Engineer: The target is a winged helix-turn-helix domain-containing protein from Rothia.

Target sequence: MSPEPVLSEPSPLPKLHEFMPAVLSYLSDGSVRTSKEIRSAVAEALGLSSRQLAAKLPSGRLVYADRTYWAYKYLEQWGAVKSPQHAHFVIMDKGRGLMVGMHYRRGGCQ

Starting minibinder: NKKEKLEKLAKAAFAVTDIAEKIRDKFGKNAGSKNSPSYKIIEKIFMEIFVYLMDLVVEVLKKQ

Analyst: All structures and binding outcomes here are computed predictions that only experiments could confirm.

Engineer: For binding to the target, is the A20Y variant a predicted upgrade or downgrade?

Analyst: A downgrade, so the starting design remains the running best. A20, in the binder's first helix, only grazes target Y74, and the much larger tyrosine does no more. Elsewhere, binder R24 gains a salt bridge to target D66 and binder D25 is no longer near that like charge, but binder E43 loses its hydrogen bond to target Y74. The ring may disturb its neighbours without adding useful packing.

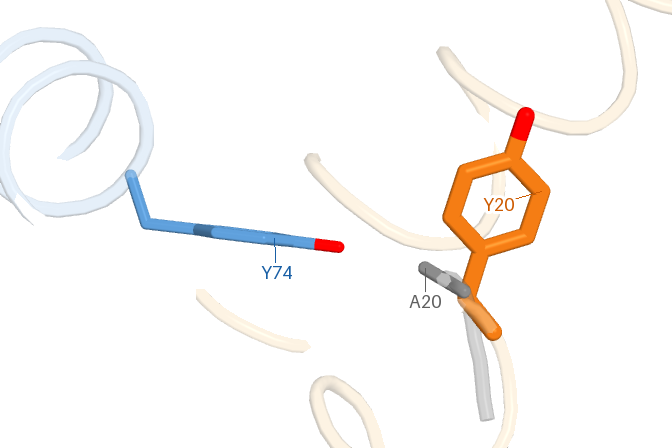
A20Y is shown beside target Y74, with the old side chain gray, the new one orange and the target residue blue. These views use one predicted model apiece and draw its polar contacts as dashes; only those that persist from model to model count as bonds in the text.

Engineer: Describe the predicted binding consequence of F50I.

Analyst: A steep decline. F50, in the binder's second helix, rests against target M20, Y74 and W78, whereas isoleucine reaches only Y74. The binder shifts and picks up hydrogen bonds to target Y74 and S59, and its M54 replaces its T17 against target M20. These adjustments apparently cannot make up for a broad aromatic ring spanning that hydrophobic patch.

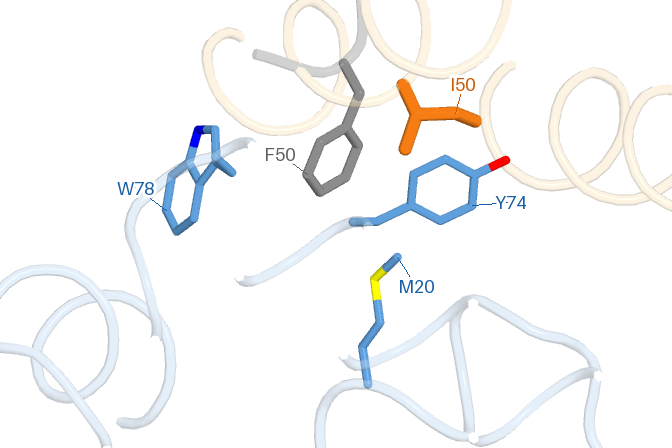
F50I is shown with target M20, Y74 and W78.

Engineer: Does T17N leave predicted binding unchanged?

Analyst: No, it goes down. T17, in the binder's first helix, lies against target L16, M20 and Y74. Asparagine touches the same residues, so the contacts alone do not explain the loss. Its short, polar amide may suit these largely nonpolar surroundings less well than threonine, which offers a methyl group.

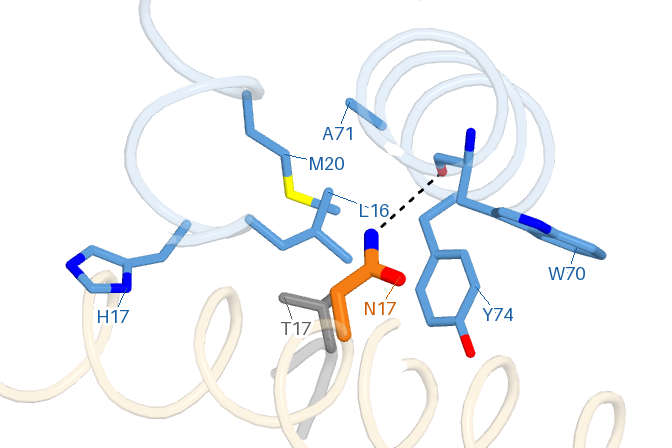
T17N is shown among target L16, H17, M20, W70, A71 and Y74.

Engineer: Where does F50L stand relative to the running best in predicted binding?

Analyst: Far behind. With leucine replacing the ring that meets target M20, Y74 and W78, the binder cannot be placed reliably, so there are no new contacts to interpret. Taken with the isoleucine result, this suggests that hydrophobicity is not enough at binder position 50, and that the size or flat shape of phenylalanine matters.

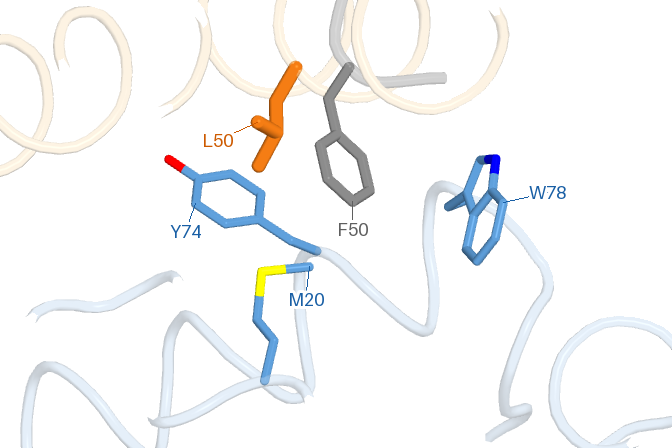
F50L is shown with target M20, Y74 and W78.

Engineer: Is E43A an upgrade or a downgrade for modelled binding?

Analyst: A downgrade. From the binder's second helix, E43 leans on target W70 and hydrogen bonds to target Y74. Alanine makes no lasting contact, and binder F50 also loses touch with target W78. A methyl group is probably too short to support this side of the interface.

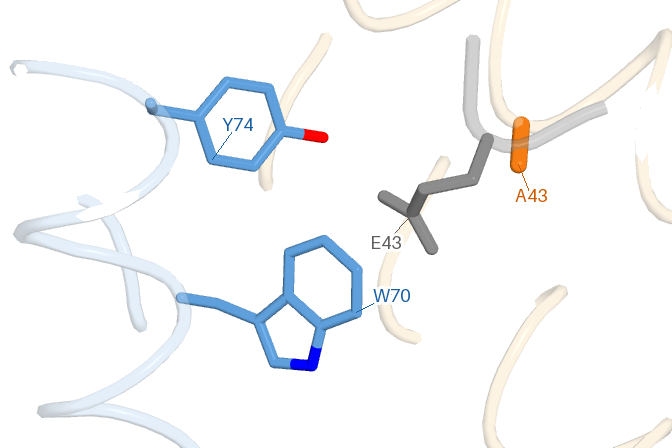
E43A is shown with target W70 and Y74.

Engineer: What is the expected binding consequence of K3H?

Analyst: None. K3, near the start of the binder's first helix, only brushes target R105, and histidine has no consistent partner. Such a marginal contact seems to contribute little, and the change is not kept.

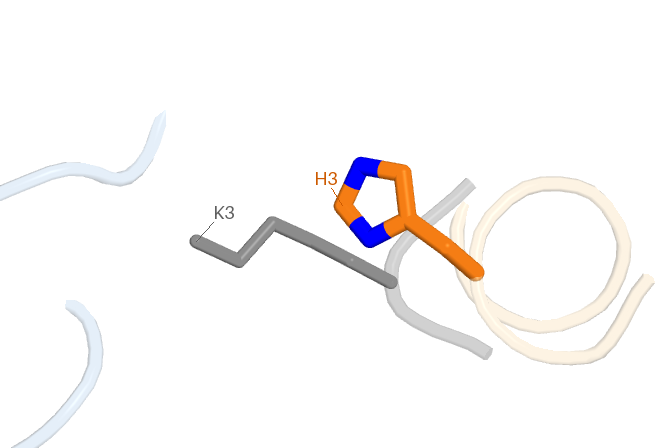
K3H is shown with the old binder laid onto the new pose and no target residue close enough to draw.

Engineer: Does D25K leave computed binding unchanged?

Analyst: Yes, essentially unchanged. D25, in the binder's first helix, sits near target D66, another negative charge. Lysine removes that pairing and lies against target L57. This looks helpful chemically, but the repulsion may be weak to begin with, perhaps because water screens it. The binder keeps D25.

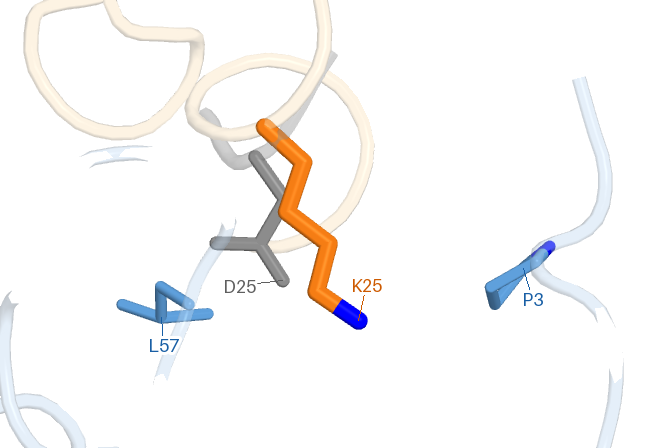
D25K is shown with target P3 and L57.

Engineer: Where does T17Q stand against the running best in predicted binding?

Analyst: About level, so it is not carried forward. Glutamine keeps threonine's contacts with target L16 and Y74 but trades M20 for H17, to whose backbone it hydrogen bonds. Meanwhile, binder E43 loses its hydrogen bond to target Y74, and binder M54 and V58 part from target L98 and W78, respectively. The longer amide finds a polar partner that asparagine does not, and the losses along the second helix may cancel that gain.

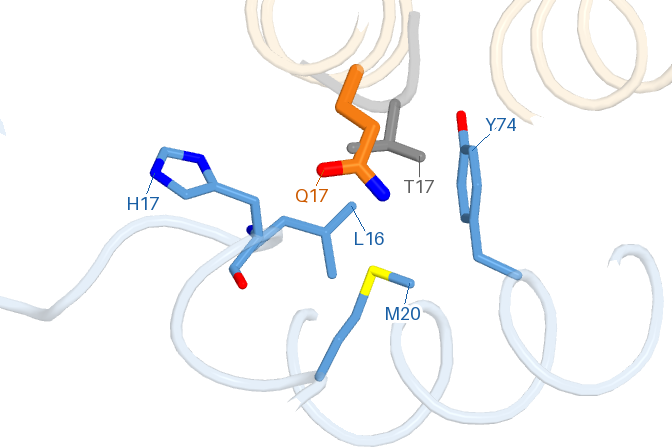
T17Q is shown with target L16, H17, M20 and Y74.

Engineer: Is F14K/K34A/M47S a predicted upgrade or downgrade for binding?

Analyst: A large downgrade, with no trustworthy placement of the binder. In the running best, first-helix F14 touches target H17, loop residue K34 sits near the similarly charged target R61, and second-helix M47 nestles among target W70, K73, Y74 and Q77. Removing hydrophobic packing from both helices plausibly outweighs any relief of repulsion, but no single change can be blamed.

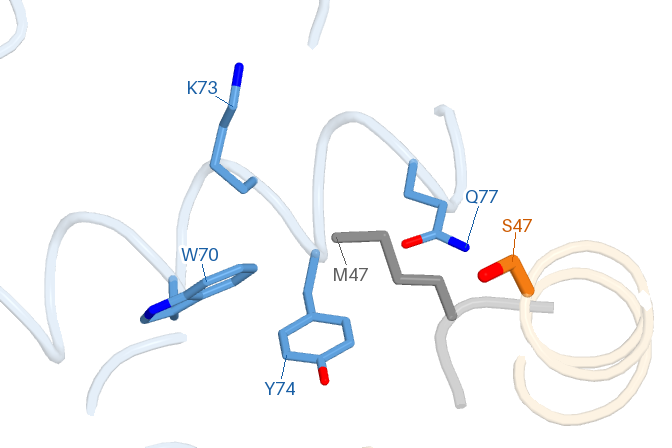
M47S is shown with target W70, K73, Y74 and Q77.

Engineer: Describe the predicted binding consequence of L6I/G28E/L61R.

Analyst: Improvement. This variant becomes the running best, with all three changes carried forward. None of the original residues holds a contact with the target, and neither does the new I6 in the first helix. Late in that helix, binder E28 now meets target S59 and forms a salt bridge with target R61. The binder's own R61, late in the second helix, reaches target G101. Extending the edges of the interface may help, though the credit cannot be divided among simultaneous changes.

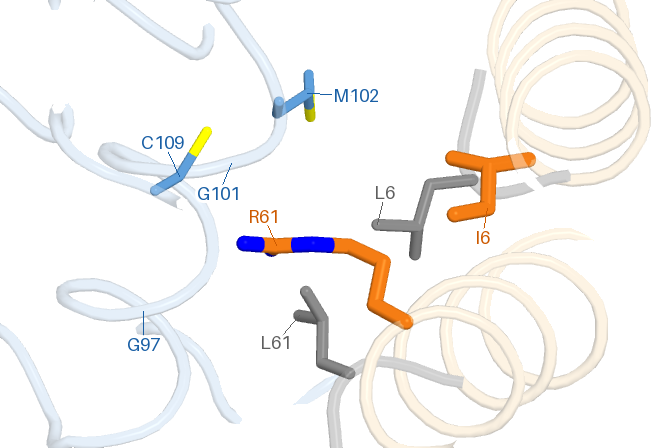
L61R and L6I are shown with target G97, G101, M102 and C109.

Engineer: Does I6A leave modelled binding unchanged?

Analyst: Yes, roughly unchanged, and I6 stays. Neither side chain engages the target steadily, which fits a tolerant position. Binder R61 loses its contact with target G101 at no evident cost, suggesting that this contact is dispensable.

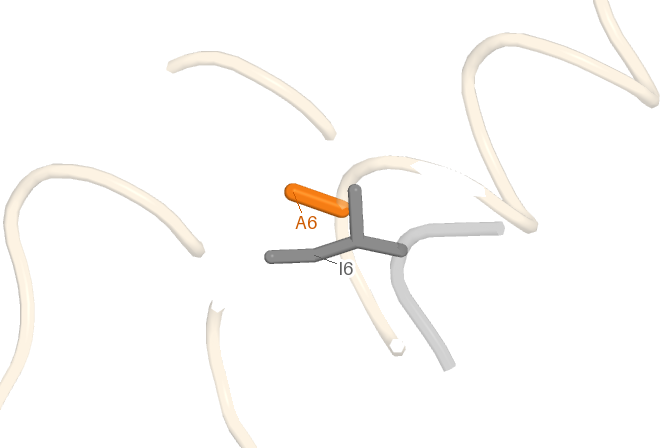
I6A is shown with no target residue near enough to draw.

Engineer: Where does E21V stand relative to the running best in expected binding?

Analyst: Far behind. E21, in the binder's first helix, lies along target L16 and R67 and forms a salt bridge with R67, despite the nearby negative charge of target D66. Valine retains only L16. Binder E28 also loses its salt bridge, binder F50 leaves target W78, and binder R61 leaves target G101. The glutamate's reach and charge probably help hold the whole binder in register.

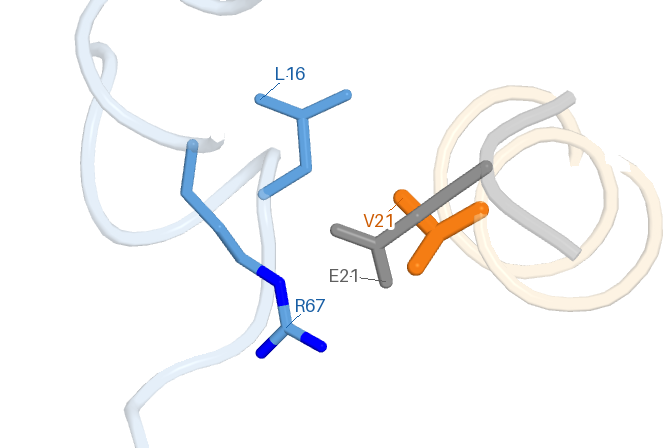
E21V is shown with target L16 and R67.

Engineer: For predicted binding, is F14Y/D18M/E43Y an upgrade or a downgrade?

Analyst: A large downgrade. On the binder's first helix, Y14 still meets target H17, and M18 keeps target K15 while adding L16. On the second, Y43 stays against target W70 but lacks the hydrogen bond to Y74. Binder F50 and M54 also lose target W78 and L98, respectively. Replacing two acidic residues with bulkier neutral ones may unseat the hydrophobic packing, although the individual effects are not separable.

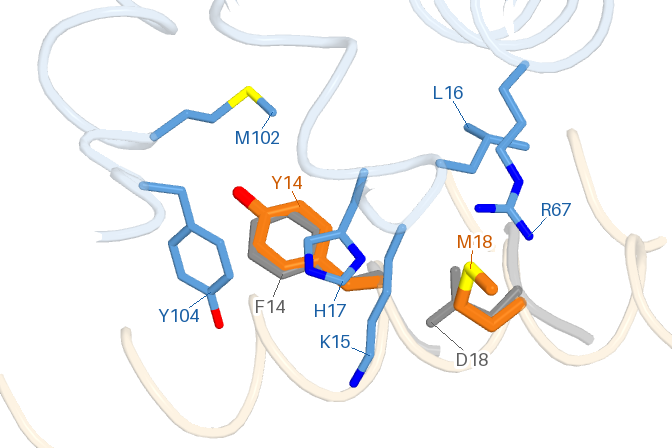
D18M and F14Y are shown with target K15, L16, H17, R67, M102 and Y104.

Engineer: Give me a verdict on the computed effect of E28N on binding.

Analyst: None. Binder E28 contacts target S59 and pairs with target R61, whereas asparagine only skims both. The contact between binder R61 and target G101 disappears too. E28 stays, but its salt bridge appears unnecessary, which cautions against crediting it for the earlier improvement.

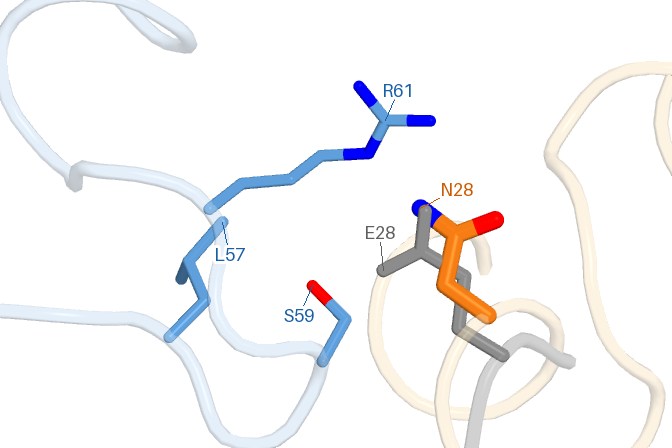
E28N is shown with target L57, S59 and R61.

Engineer: Does T17V leave predicted binding unchanged?

Analyst: No, it goes up, and V17 joins the running best. In the preceding design, binder T17 touches target M20 and Y74, and valine adds L16. Next door, binder D18 gains hydrogen bonds to the backbone of target L16 and H17 and to the H17 side chain, while binder R61 loses target G101.

Valine has nearly the shape of threonine, with a methyl in place of the hydroxyl. It probably fits the nonpolar patch better and lets binder D18 settle against its partners. That is consistent with the polar replacements here, since asparagine falls behind and glutamine only breaks even.

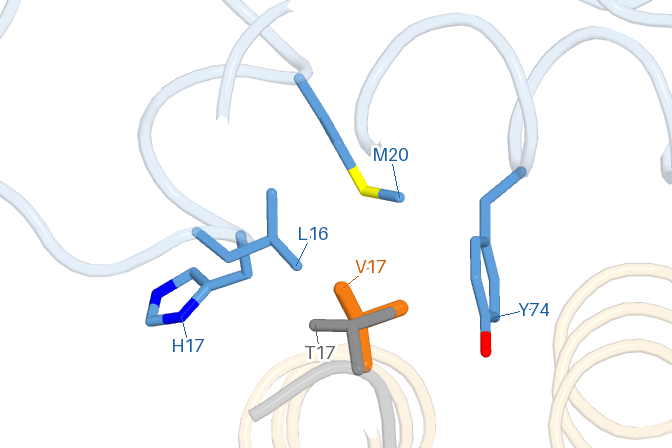
T17V is shown with target L16, H17, M20 and Y74.

Engineer: Where does F46S stand against the running best in modelled binding?

Analyst: Ahead, and it is carried forward. F46, in the binder's second helix, makes only glancing contact with target Y74, while serine both rests against it and hydrogen bonds to it. Binder R24 also gains a hydrogen bond to Y74 as binder E43 loses its own. In addition, binder Y39 reaches target W70 and binder K34 meets target R61. Replacing a bulky ring with a small hydroxyl-bearing side chain may let the surfaces fit more closely while giving the target tyrosine a polar partner.

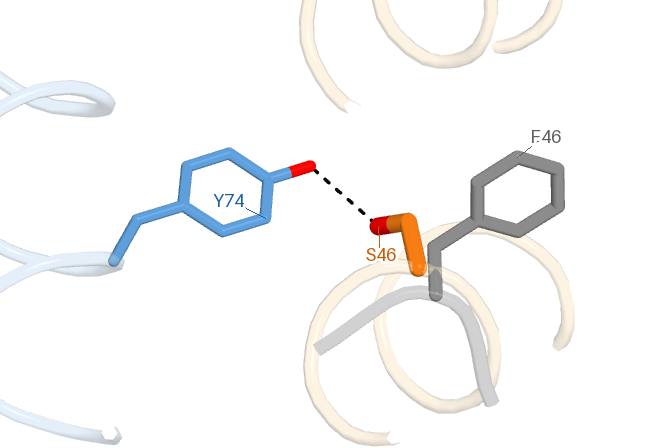
F46S is shown beside target Y74.

Engineer: Is D25N an upgrade or a downgrade for predicted binding?

Analyst: Neither; it is a sideways move, and D25 stays. Asparagine removes the negative charge near target D66 and makes only light contact with target L57 and D66. As with lysine at this position, relieving the apparent repulsion brings no clear benefit.

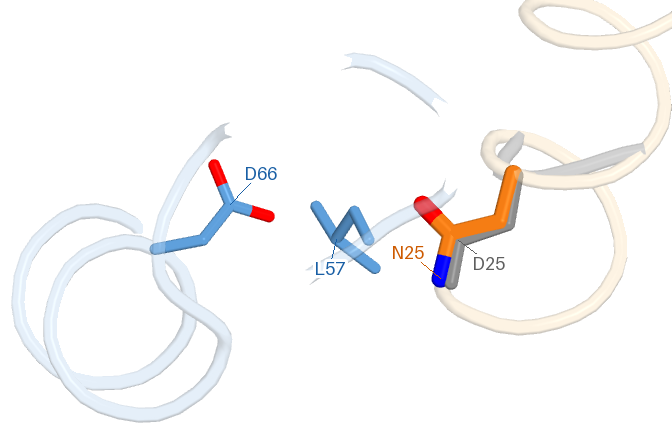
D25N is shown with target L57 and D66.

Engineer: Describe the expected binding consequence of K3R.

Analyst: None. Neither lysine nor arginine maintains a target contact from this end of the binder's first helix. That agrees with the histidine variant, and K3 stays.

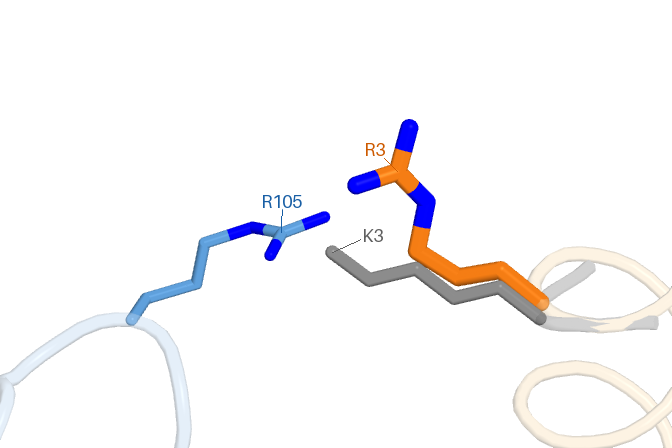
K3R is shown with target R105.

Engineer: Which design is best overall?

Analyst: The one carrying L6I/T17V/G28E/F46S/L61R. It is predicted to bind far better than the starting design, and its interface is modelled with confidence.

Final sequence: NKKEKIEKLAKAAFAVVDIAEKIRDKFEKNAGSKNSPSYKIIEKISMEIFVYLMDLVVEVRKKQ

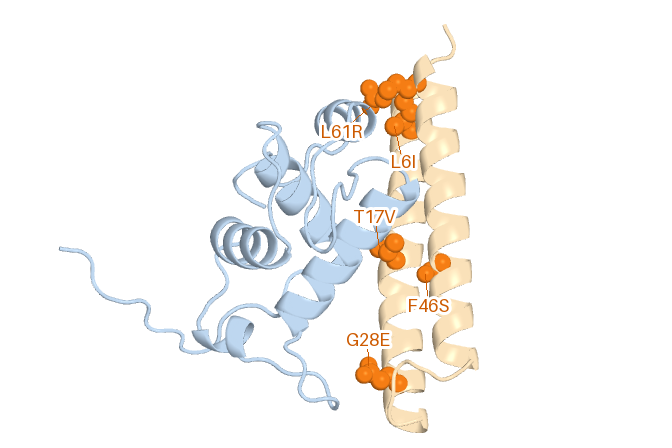
The whole final complex is shown with the target pale blue, the binder pale orange and the side chains that differ from the start as orange spheres.

Engineer: What does this target want from a binder?

Analyst: The predictions favor a well-fitted hydrophobic centre. That means phenylalanine at binder position 50, spanning target M20, Y74 and W78, and a compact nonpolar valine at 17, against target L16, H17, M20 and Y74. Binder F14, M47, V51, M54 and V58 extend this packing, though none is changed on its own.

Around that centre, they favor well-placed polar side chains: glutamate at binder position 21 to pair with target R67, a small hydrogen-bonding serine at 46 for target Y74, and a residue with glutamate's reach at 43 for target W70. The final model also has binder D18 bonding to target L16 and H17, binder R24 to target Y74, and binder D55 to target W78 and K94, although their separate contributions are untested.

Binder positions 3, 6, 25 and 28 tolerate the replacements tried. The changes to avoid, by these predictions, are leucine or isoleucine at 50, valine at 21, asparagine at 17, alanine at 43 and a bulky tyrosine at 20, along with the combinations F14K/K34A/M47S and F14Y/D18M/E43Y.